Interviewer: The target is the bacterial addiction module toxin RelE: MAKKYVVVITPSAQKDLNEIKSYFTNVLKTSSNSVFEKFLEQVRILKNHPFTYSVHQDPLLKLIGYRVIPIDNYLMFYVVRGNVVQIHRVLYAKRNYMLLLGFEK

The starting nanobody, numbered sequentially, is: EVQLVESGGGVVQPGGSLRLSCVASRITGPPEFVAWYRQTPGNQRDWLATISLRSTAVYADSVKGRFTVSRDNAKNTVYLQMNSLRPEDTALYYCRDILNDYWGQGTLVTVSS

Predicted complex (target, then binder):
């Protein structure tokens, strides 16, 4: 049997996803369906293959074990702890994500 | 589940030293990653350093060489040794359990002549 992981979307990641949906609807005036289908596809992959993406190169993110999945213009940040995959943030790729993760001034 | 309590803050002259403590007061064992932050009024909390359960540490450039984080897992305690203190180090200092996103209530450090 392939090993199964439980994928948990943290409150902060859920807030990020809600903000992305609102941005598409209210600013871009277009559907976010394609981006969200790609997020769901990655969640399905993470249930069985959470180590497909390597750990981030930043020394602090590497120490903690953050892995990053690019999805269109967004980055999904997650960690693996035991059989649990915790999705911590989903951020626009050009933002200062070190600041938004709480690791920079 | 995890409670964090900082202590060791106080008033010190420029050039002085202080050692802060962060005690985890639950029976669930020591936190895997602990970070120190500081905050001045009207500003966001600044990340200073993170230490792993195995005592591997990463520091912000602003404090590298002056601050040292260490831990004693038998005591469920993480320390921040602060040397060569400057007036701009005056702040409220917090520890954080990174993976569980728990924060202590902070300990005040004042660096003043």
């Amino acid at each position: 049997m392939a090993k199964k992981y439980v994928v948990v979307i943290t409150p902060s990641a859920q807030k990020d996803l809600n903000e992305i949906k609102s941005y598409f609807t209210n600013v871009l005036k277009t559907s976010s369906n394609s981006v969200f289908e790609k997020f769901l596809e990655q969640v399905r992959i993470l249930k069985n293959h959470p180590f497909t993406y390597s750990v981030h190169q930043d020394p602090l993110l590497k120490l903690i074990g953050y892995r990053v999945i690019p999805i269109d213009n967004y980055l999904m940040f997650y960690v693996v702890r035991g059989n649990v995959v915790q999705i911590h943030r989903v951020l626009y790729a050009k933002r200062n994500y070190m600041l938004l993760l709480g690791f920079e001034k | 589940e995890v409670q964090l309590v900082e202590s060791g803050g106080g008033v010190v002259q420029p050039g002085g030293s202080l050692r802060l403590s962060c005690v985890a007061s639950r029976i669930t064992g020591p936190p895997e990653f602990v970070a120190w932050y500081r905050q001045t009024p009207g500003n966001q909390r600044d990340w200073l350093a993170t230490i792993s359960l195995r005592s591997t540490a990463v520091y912000a450039d602003s404090v590298k060489g002056r601050f040292t984080v260490s831990r004693d897992n038998a005591k469920n305690t993480v320390y921040l040794q602060m040397n060569s203190l400057r007036p701009e180090d005056t702040a409220l200092y917090y520890c954080r359990d990174i993976l569980n996103d728990y924060w202590g209530q902070g300990t005040l450090v004042t660096v003043s002549s």

Designer: Every structure and binding change here is a computational prediction rather than an observation.

Interviewer: What does T50Y/I98W in the nanobody do to binding?

Designer: It greatly weakens predicted binding. In the starting template, T50 in CDR2 rests against the target's L60, and I98 in CDR3 against its I64 and F103. The variant has no reliable pose, perhaps because the rings are too bulky.

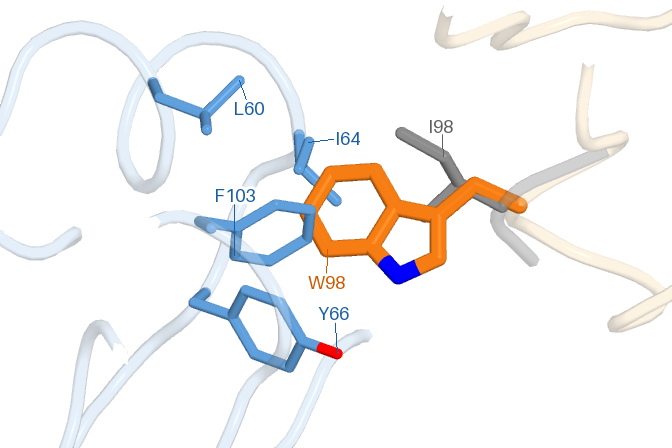
I98W overlaid on the template's pose near target L60, I64, Y66 and F103, with the old side chain gray, the new orange and the target blue. In every panel, a dashed line is a polar contact in that particular model; the text counts only contacts that most of the models share.

Interviewer: Does S52K/R96K make the association less stable?

Designer: Yes, the predicted association is less stable. S52 in CDR2 lies against the target's L63, while R96 in CDR3 only grazes its L101, G102 and F103. The pose becomes uncertain, though a long, charged lysine plausibly suits L63 poorly.

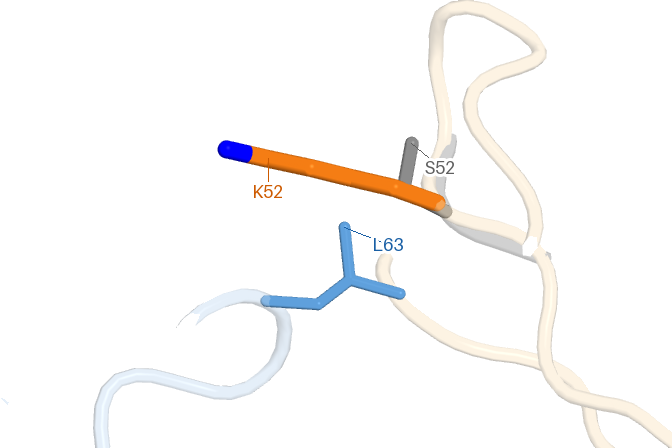
S52K beside target L63.

Interviewer: Is the effect of F33W/V58L on affinity positive, negative or null?

Designer: Strongly negative, as modelled. F33 in CDR1 touches the target's L63, I64 and R81, and V58 in CDR2 its P59, L60 and L63. Both replacements are hydrophobic but larger, so crowding may explain why no dependable pose emerges.

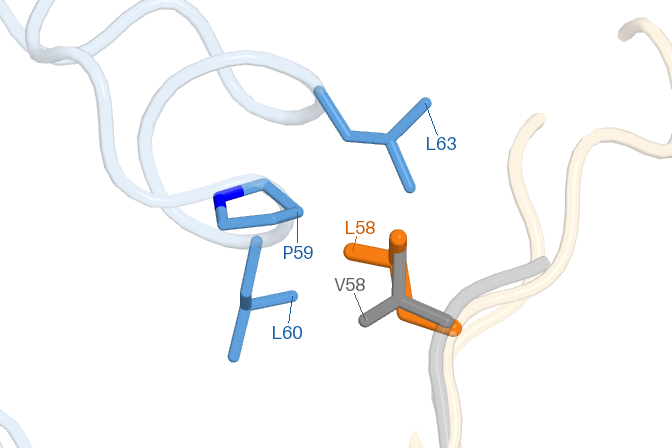
V58L overlaid on the template's pose near target P59, L60 and L63.

Interviewer: What does I98V/N100D do?

Designer: It strengthens predicted binding and becomes the template. The smaller V98 keeps the target's F103 but leaves I64. In CDR3, N100 has no lasting contact, whereas D100 forms a salt bridge with the target's R81. That pairing probably helps, even though the nanobody's R26 now brings a like charge near R81.

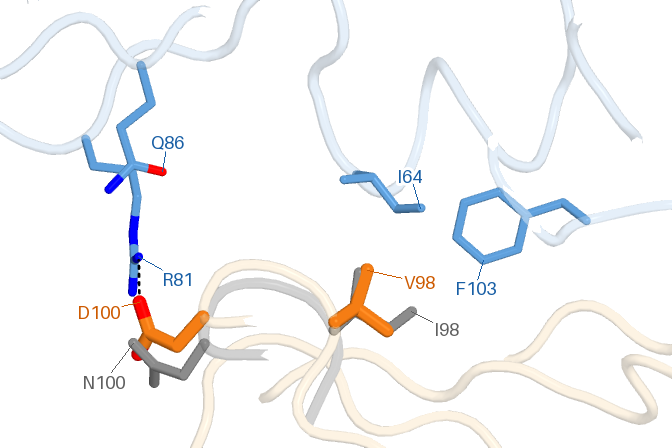
I98V/N100D with target I64, R81, Q86 and F103.

Interviewer: Does E32P/F33Y destabilize the association?

Designer: Yes, in the prediction. Y33 keeps the packing on the target's L63 and I64 and adds a hydrogen bond to the L63 backbone. But proline cannot make the salt bridge from E32 in CDR1 to the target's R81, and that loss may outweigh the gain.

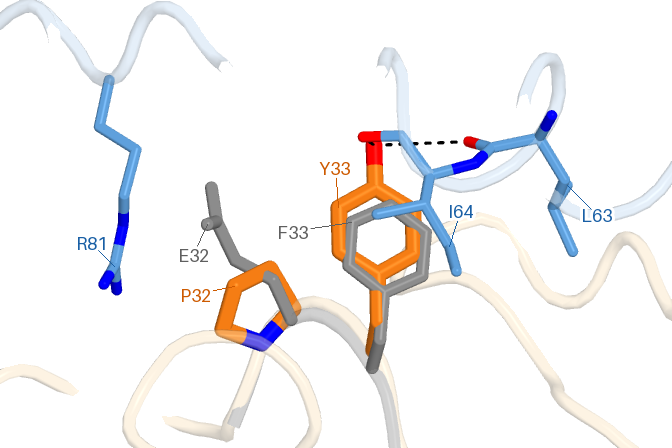
E32P/F33Y with target L63, I64 and R81.

Interviewer: Which way does F33V/T56E move affinity?

Designer: Its predicted effect is positive, so both changes join the template. V33 keeps the target's I64 and gives up L63, while E56 in CDR2 only brushes L63, where threonine packs. The nanobody's V98 now reaches I64, and its R26 no longer crowds R81's charge. A smaller residue 33 may let the loops settle better, but neither change is isolated.

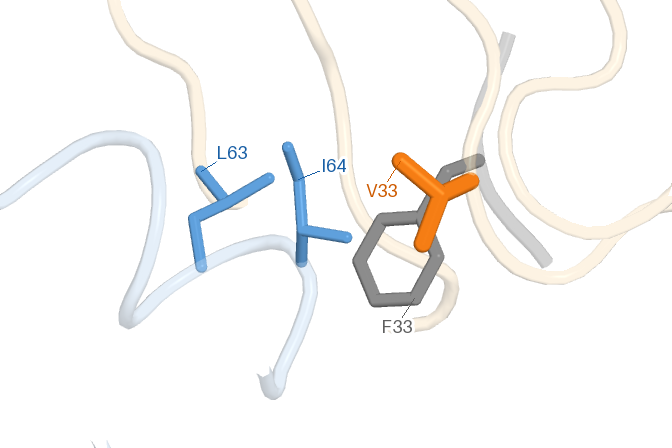
F33V with target L63 and I64.

Interviewer: What happens to binding with S52D/L99N?

Designer: It is predicted to weaken sharply. D52 still meets the target's L63, putting a charge against a hydrophobic side chain. In CDR3, N99 trades leucine's packing on the target's V79, R81 and H88 for a hydrogen bond to R81, and the D100 salt bridge goes. A new bond from the nanobody's R96 to the target's L101 backbone apparently cannot compensate.

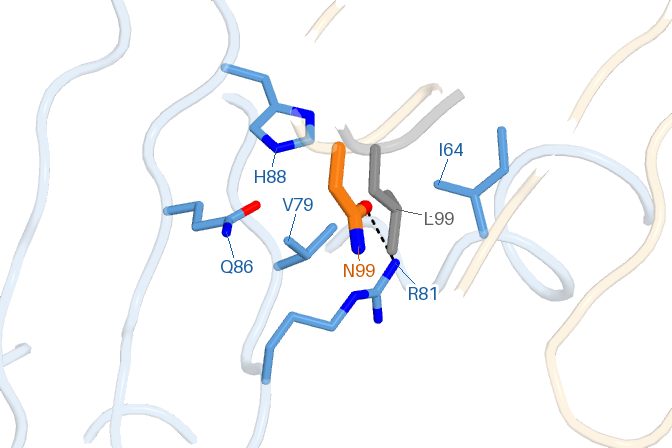
L99N with target I64, V79, R81, Q86 and H88.

Interviewer: Is the complex less stable with V33S/R96G?

Designer: Yes, far less, by prediction. Serine largely gives up valine's hold on the target's I64, although the nanobody's L99 now touches it. Glycine removes R96's faint contacts with the target's L101 and F103 and may loosen CDR3.

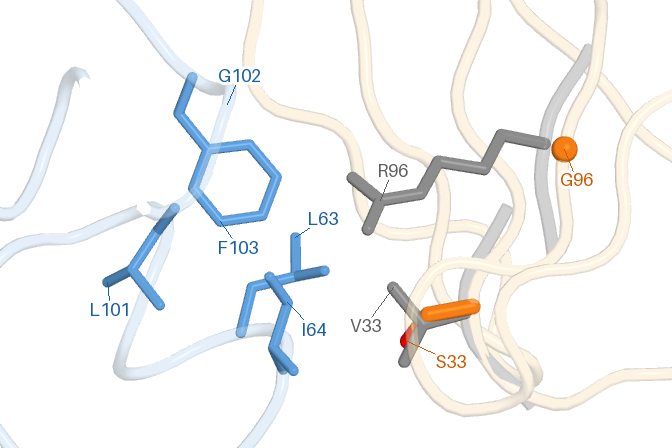
V33S/R96G with target L63, I64, L101, G102 and F103.

Interviewer: Is V33I/V98R positive, negative or null for affinity?

Designer: The computed effect is strongly negative. I33 still packs on the target's I64. R98 keeps F103 and hydrogen-bonds to the L101 backbone, but loses I64. A long, charged side chain probably fits this hydrophobic patch badly.

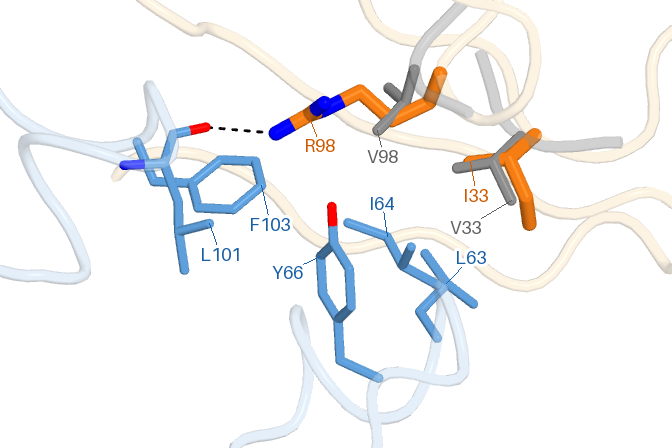
V33I/V98R with target L63, I64, Y66, L101 and F103.

Interviewer: What does E56T/D100N do to binding?

Designer: It weakens predicted binding. Both positions return to their starting residues: T56 regains its packing on the target's L63, while neutral N100 loses the bridge to R81. This suggests the charge pair is worth more than that packing.

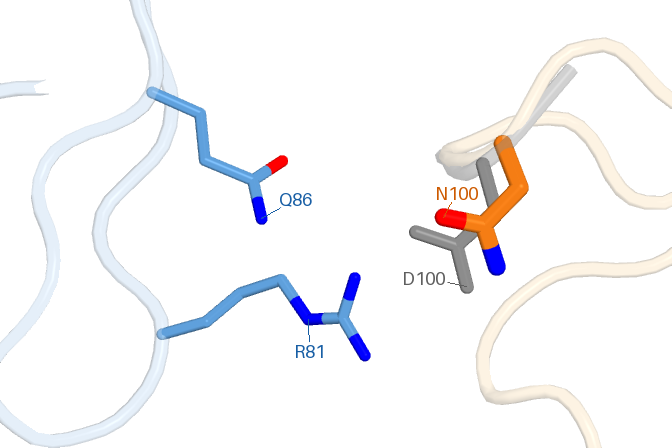
D100N with target R81 and Q86.

Interviewer: Does R96G/D100W make the association less stable?

Designer: Yes, much less stable in the model. G96 again loses its light contacts, and W100 leans on the target's Q86 instead of pairing with R81. The nanobody's E32 and D46 gain packing on the target's R81 and K105, but V98 leaves F103, so the damage may extend along CDR3.

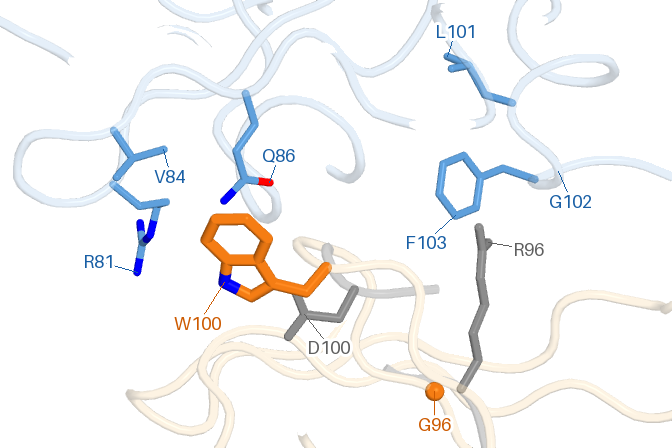
R96G/D100W with target R81, V84, Q86, L101, G102 and F103.

Interviewer: How does S52R/E56M affect affinity?

Designer: Very negatively, as predicted, and the pose becomes unreliable. Both positions border the target's L63, S52 closely and E56 marginally. Arginine may be too long and charged here, as lysine may be, though methionine could contribute.

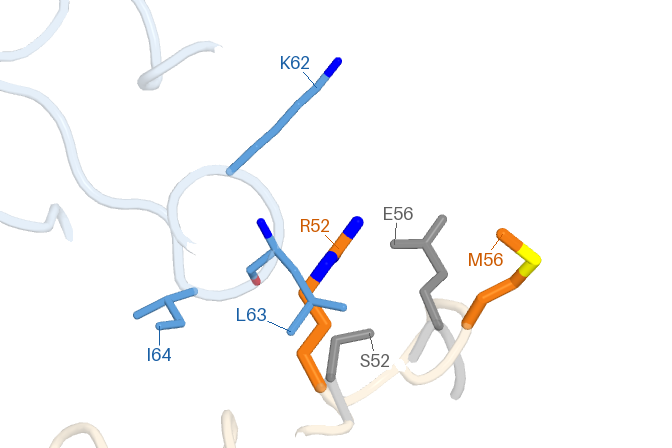
S52R/E56M overlaid on the template's pose near target K62, L63 and I64.

Interviewer: What does T50N/V98L do?

Designer: It greatly weakens expected binding, with no trustworthy pose. T50 sits against the target's L60 and L63, and V98 against its I64 and F103. Both replacements lack branching next to the backbone, and asparagine is more polar, so shape may matter alongside hydrophobicity.

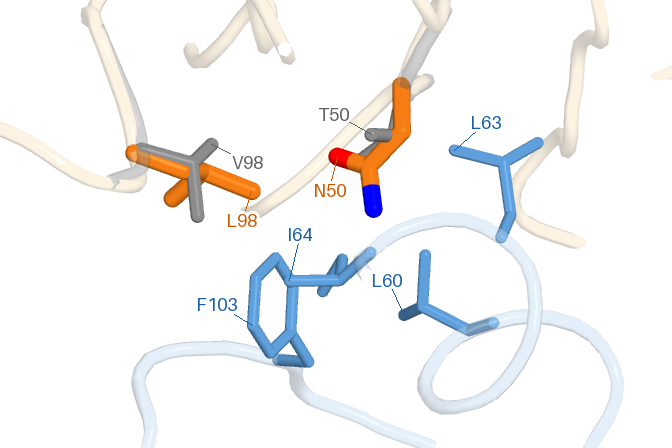
T50N/V98L overlaid on the template's pose near target L60, L63, I64 and F103.

Interviewer: Does E32D/A57S reduce stability?

Designer: No, predicted stability is about the same, and the template stays. D32 keeps the bridge to the target's R81 and adds packing, while residue 57 in CDR2 skims L63 either way. In CDR3, R96 bonds to the target's L101 backbone, L99 shifts from R81 to I64, V98 leaves I64, and D100 loses its bridge. That bridge is therefore not always needed.

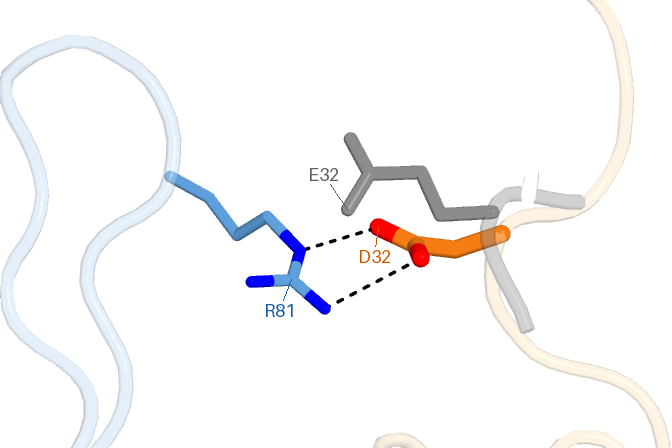
E32D beside target R81.

Interviewer: Is L99F/D100Y positive, negative or null?

Designer: Negative for computed affinity. F99 keeps the target's V79, R81 and H88 and adds I64, and the nanobody's R96 bonds to the L101 backbone. Y100, however, offers R81 only a hydrogen bond. The lost charge or the added bulk may offset the extra contacts.

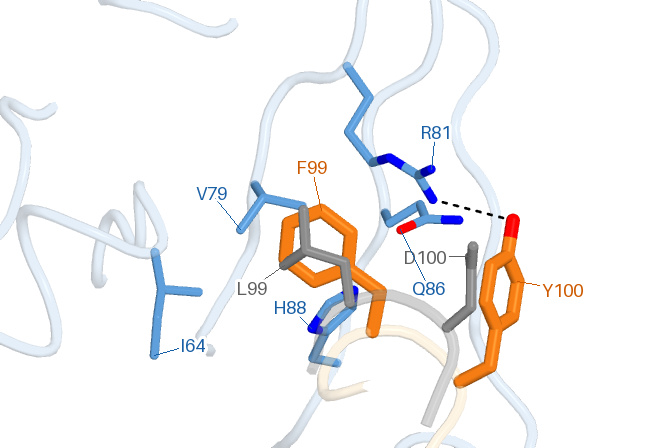
L99F/D100Y with target I64, V79, R81, Q86 and H88.

Interviewer: What does T50K/D100I do to binding?

Designer: Predicted binding falls steeply, and no pose is convincing. Lysine would put a charge where threonine meets the target's L60 and L63, and isoleucine cannot pair with its R81. Either could be responsible.

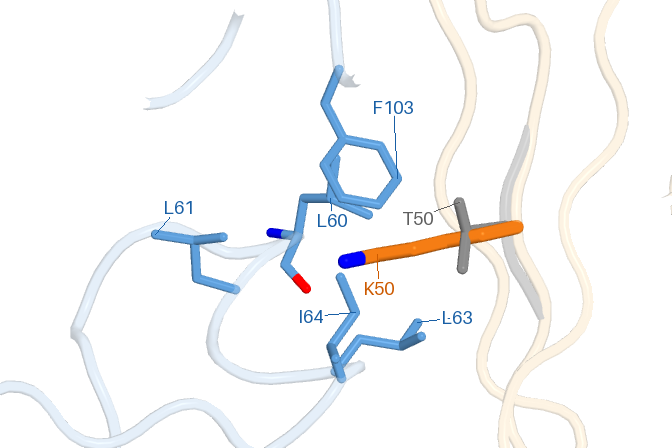
T50K overlaid on the template's pose near target L60, L61, L63, I64 and F103.

Interviewer: Does G29P/P30N make the association less stable?

Designer: No, modelled stability is about the same. These CDR1 positions make no lasting target contact before or after, which probably explains their tolerance. The template is unchanged.

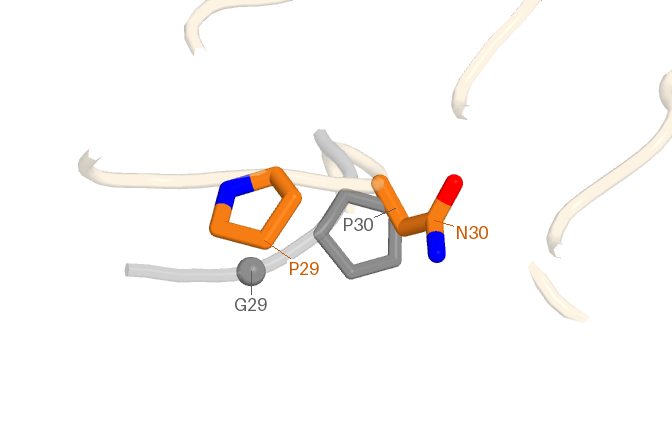
G29P/P30N, with no target residue close enough to draw.

Interviewer: Which design comes out best?

Designer: The one carrying F33V/T56E/I98V/N100D, with a confident modelled interface and far better predicted binding than the start: EVQLVESGGGVVQPGGSLRLSCVASRITGPPEVVAWYRQTPGNQRDWLATISLRSEAVYADSVKGRFTVSRDNAKNTVYLQMNSLRPEDTALYYCRDVLDDYWGQGTLVTVSS

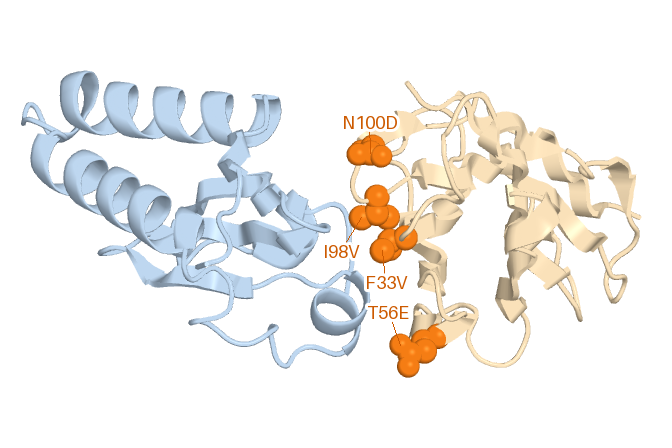
The final complex, target pale blue and nanobody pale orange, with changed side chains as orange spheres.

Interviewer: What does this target want from a binder?

Designer: The predictions favor compact side chains against its hydrophobic P59, L60, L63, I64 and F103. On the nanobody, that means valines at 33, 58 and 98, threonine at 50 and serine at 52. Framework W47 covers the target's L60 and F103, and Y37 bonds to its G102 backbone, though neither is varied.

Around the target's R81, they favor acidic nanobody residues at 32 and 100, with leucine at 99 spanning the target's V79, R81 and H88. E56 accompanies a gain, but its own role is unclear.

They disfavor bulk or charge at 50, 52 and 98, polar residues at 33 and 99, and replacing R96, despite its light contacts. Because every step pairs two changes, these single-position preferences remain inferences.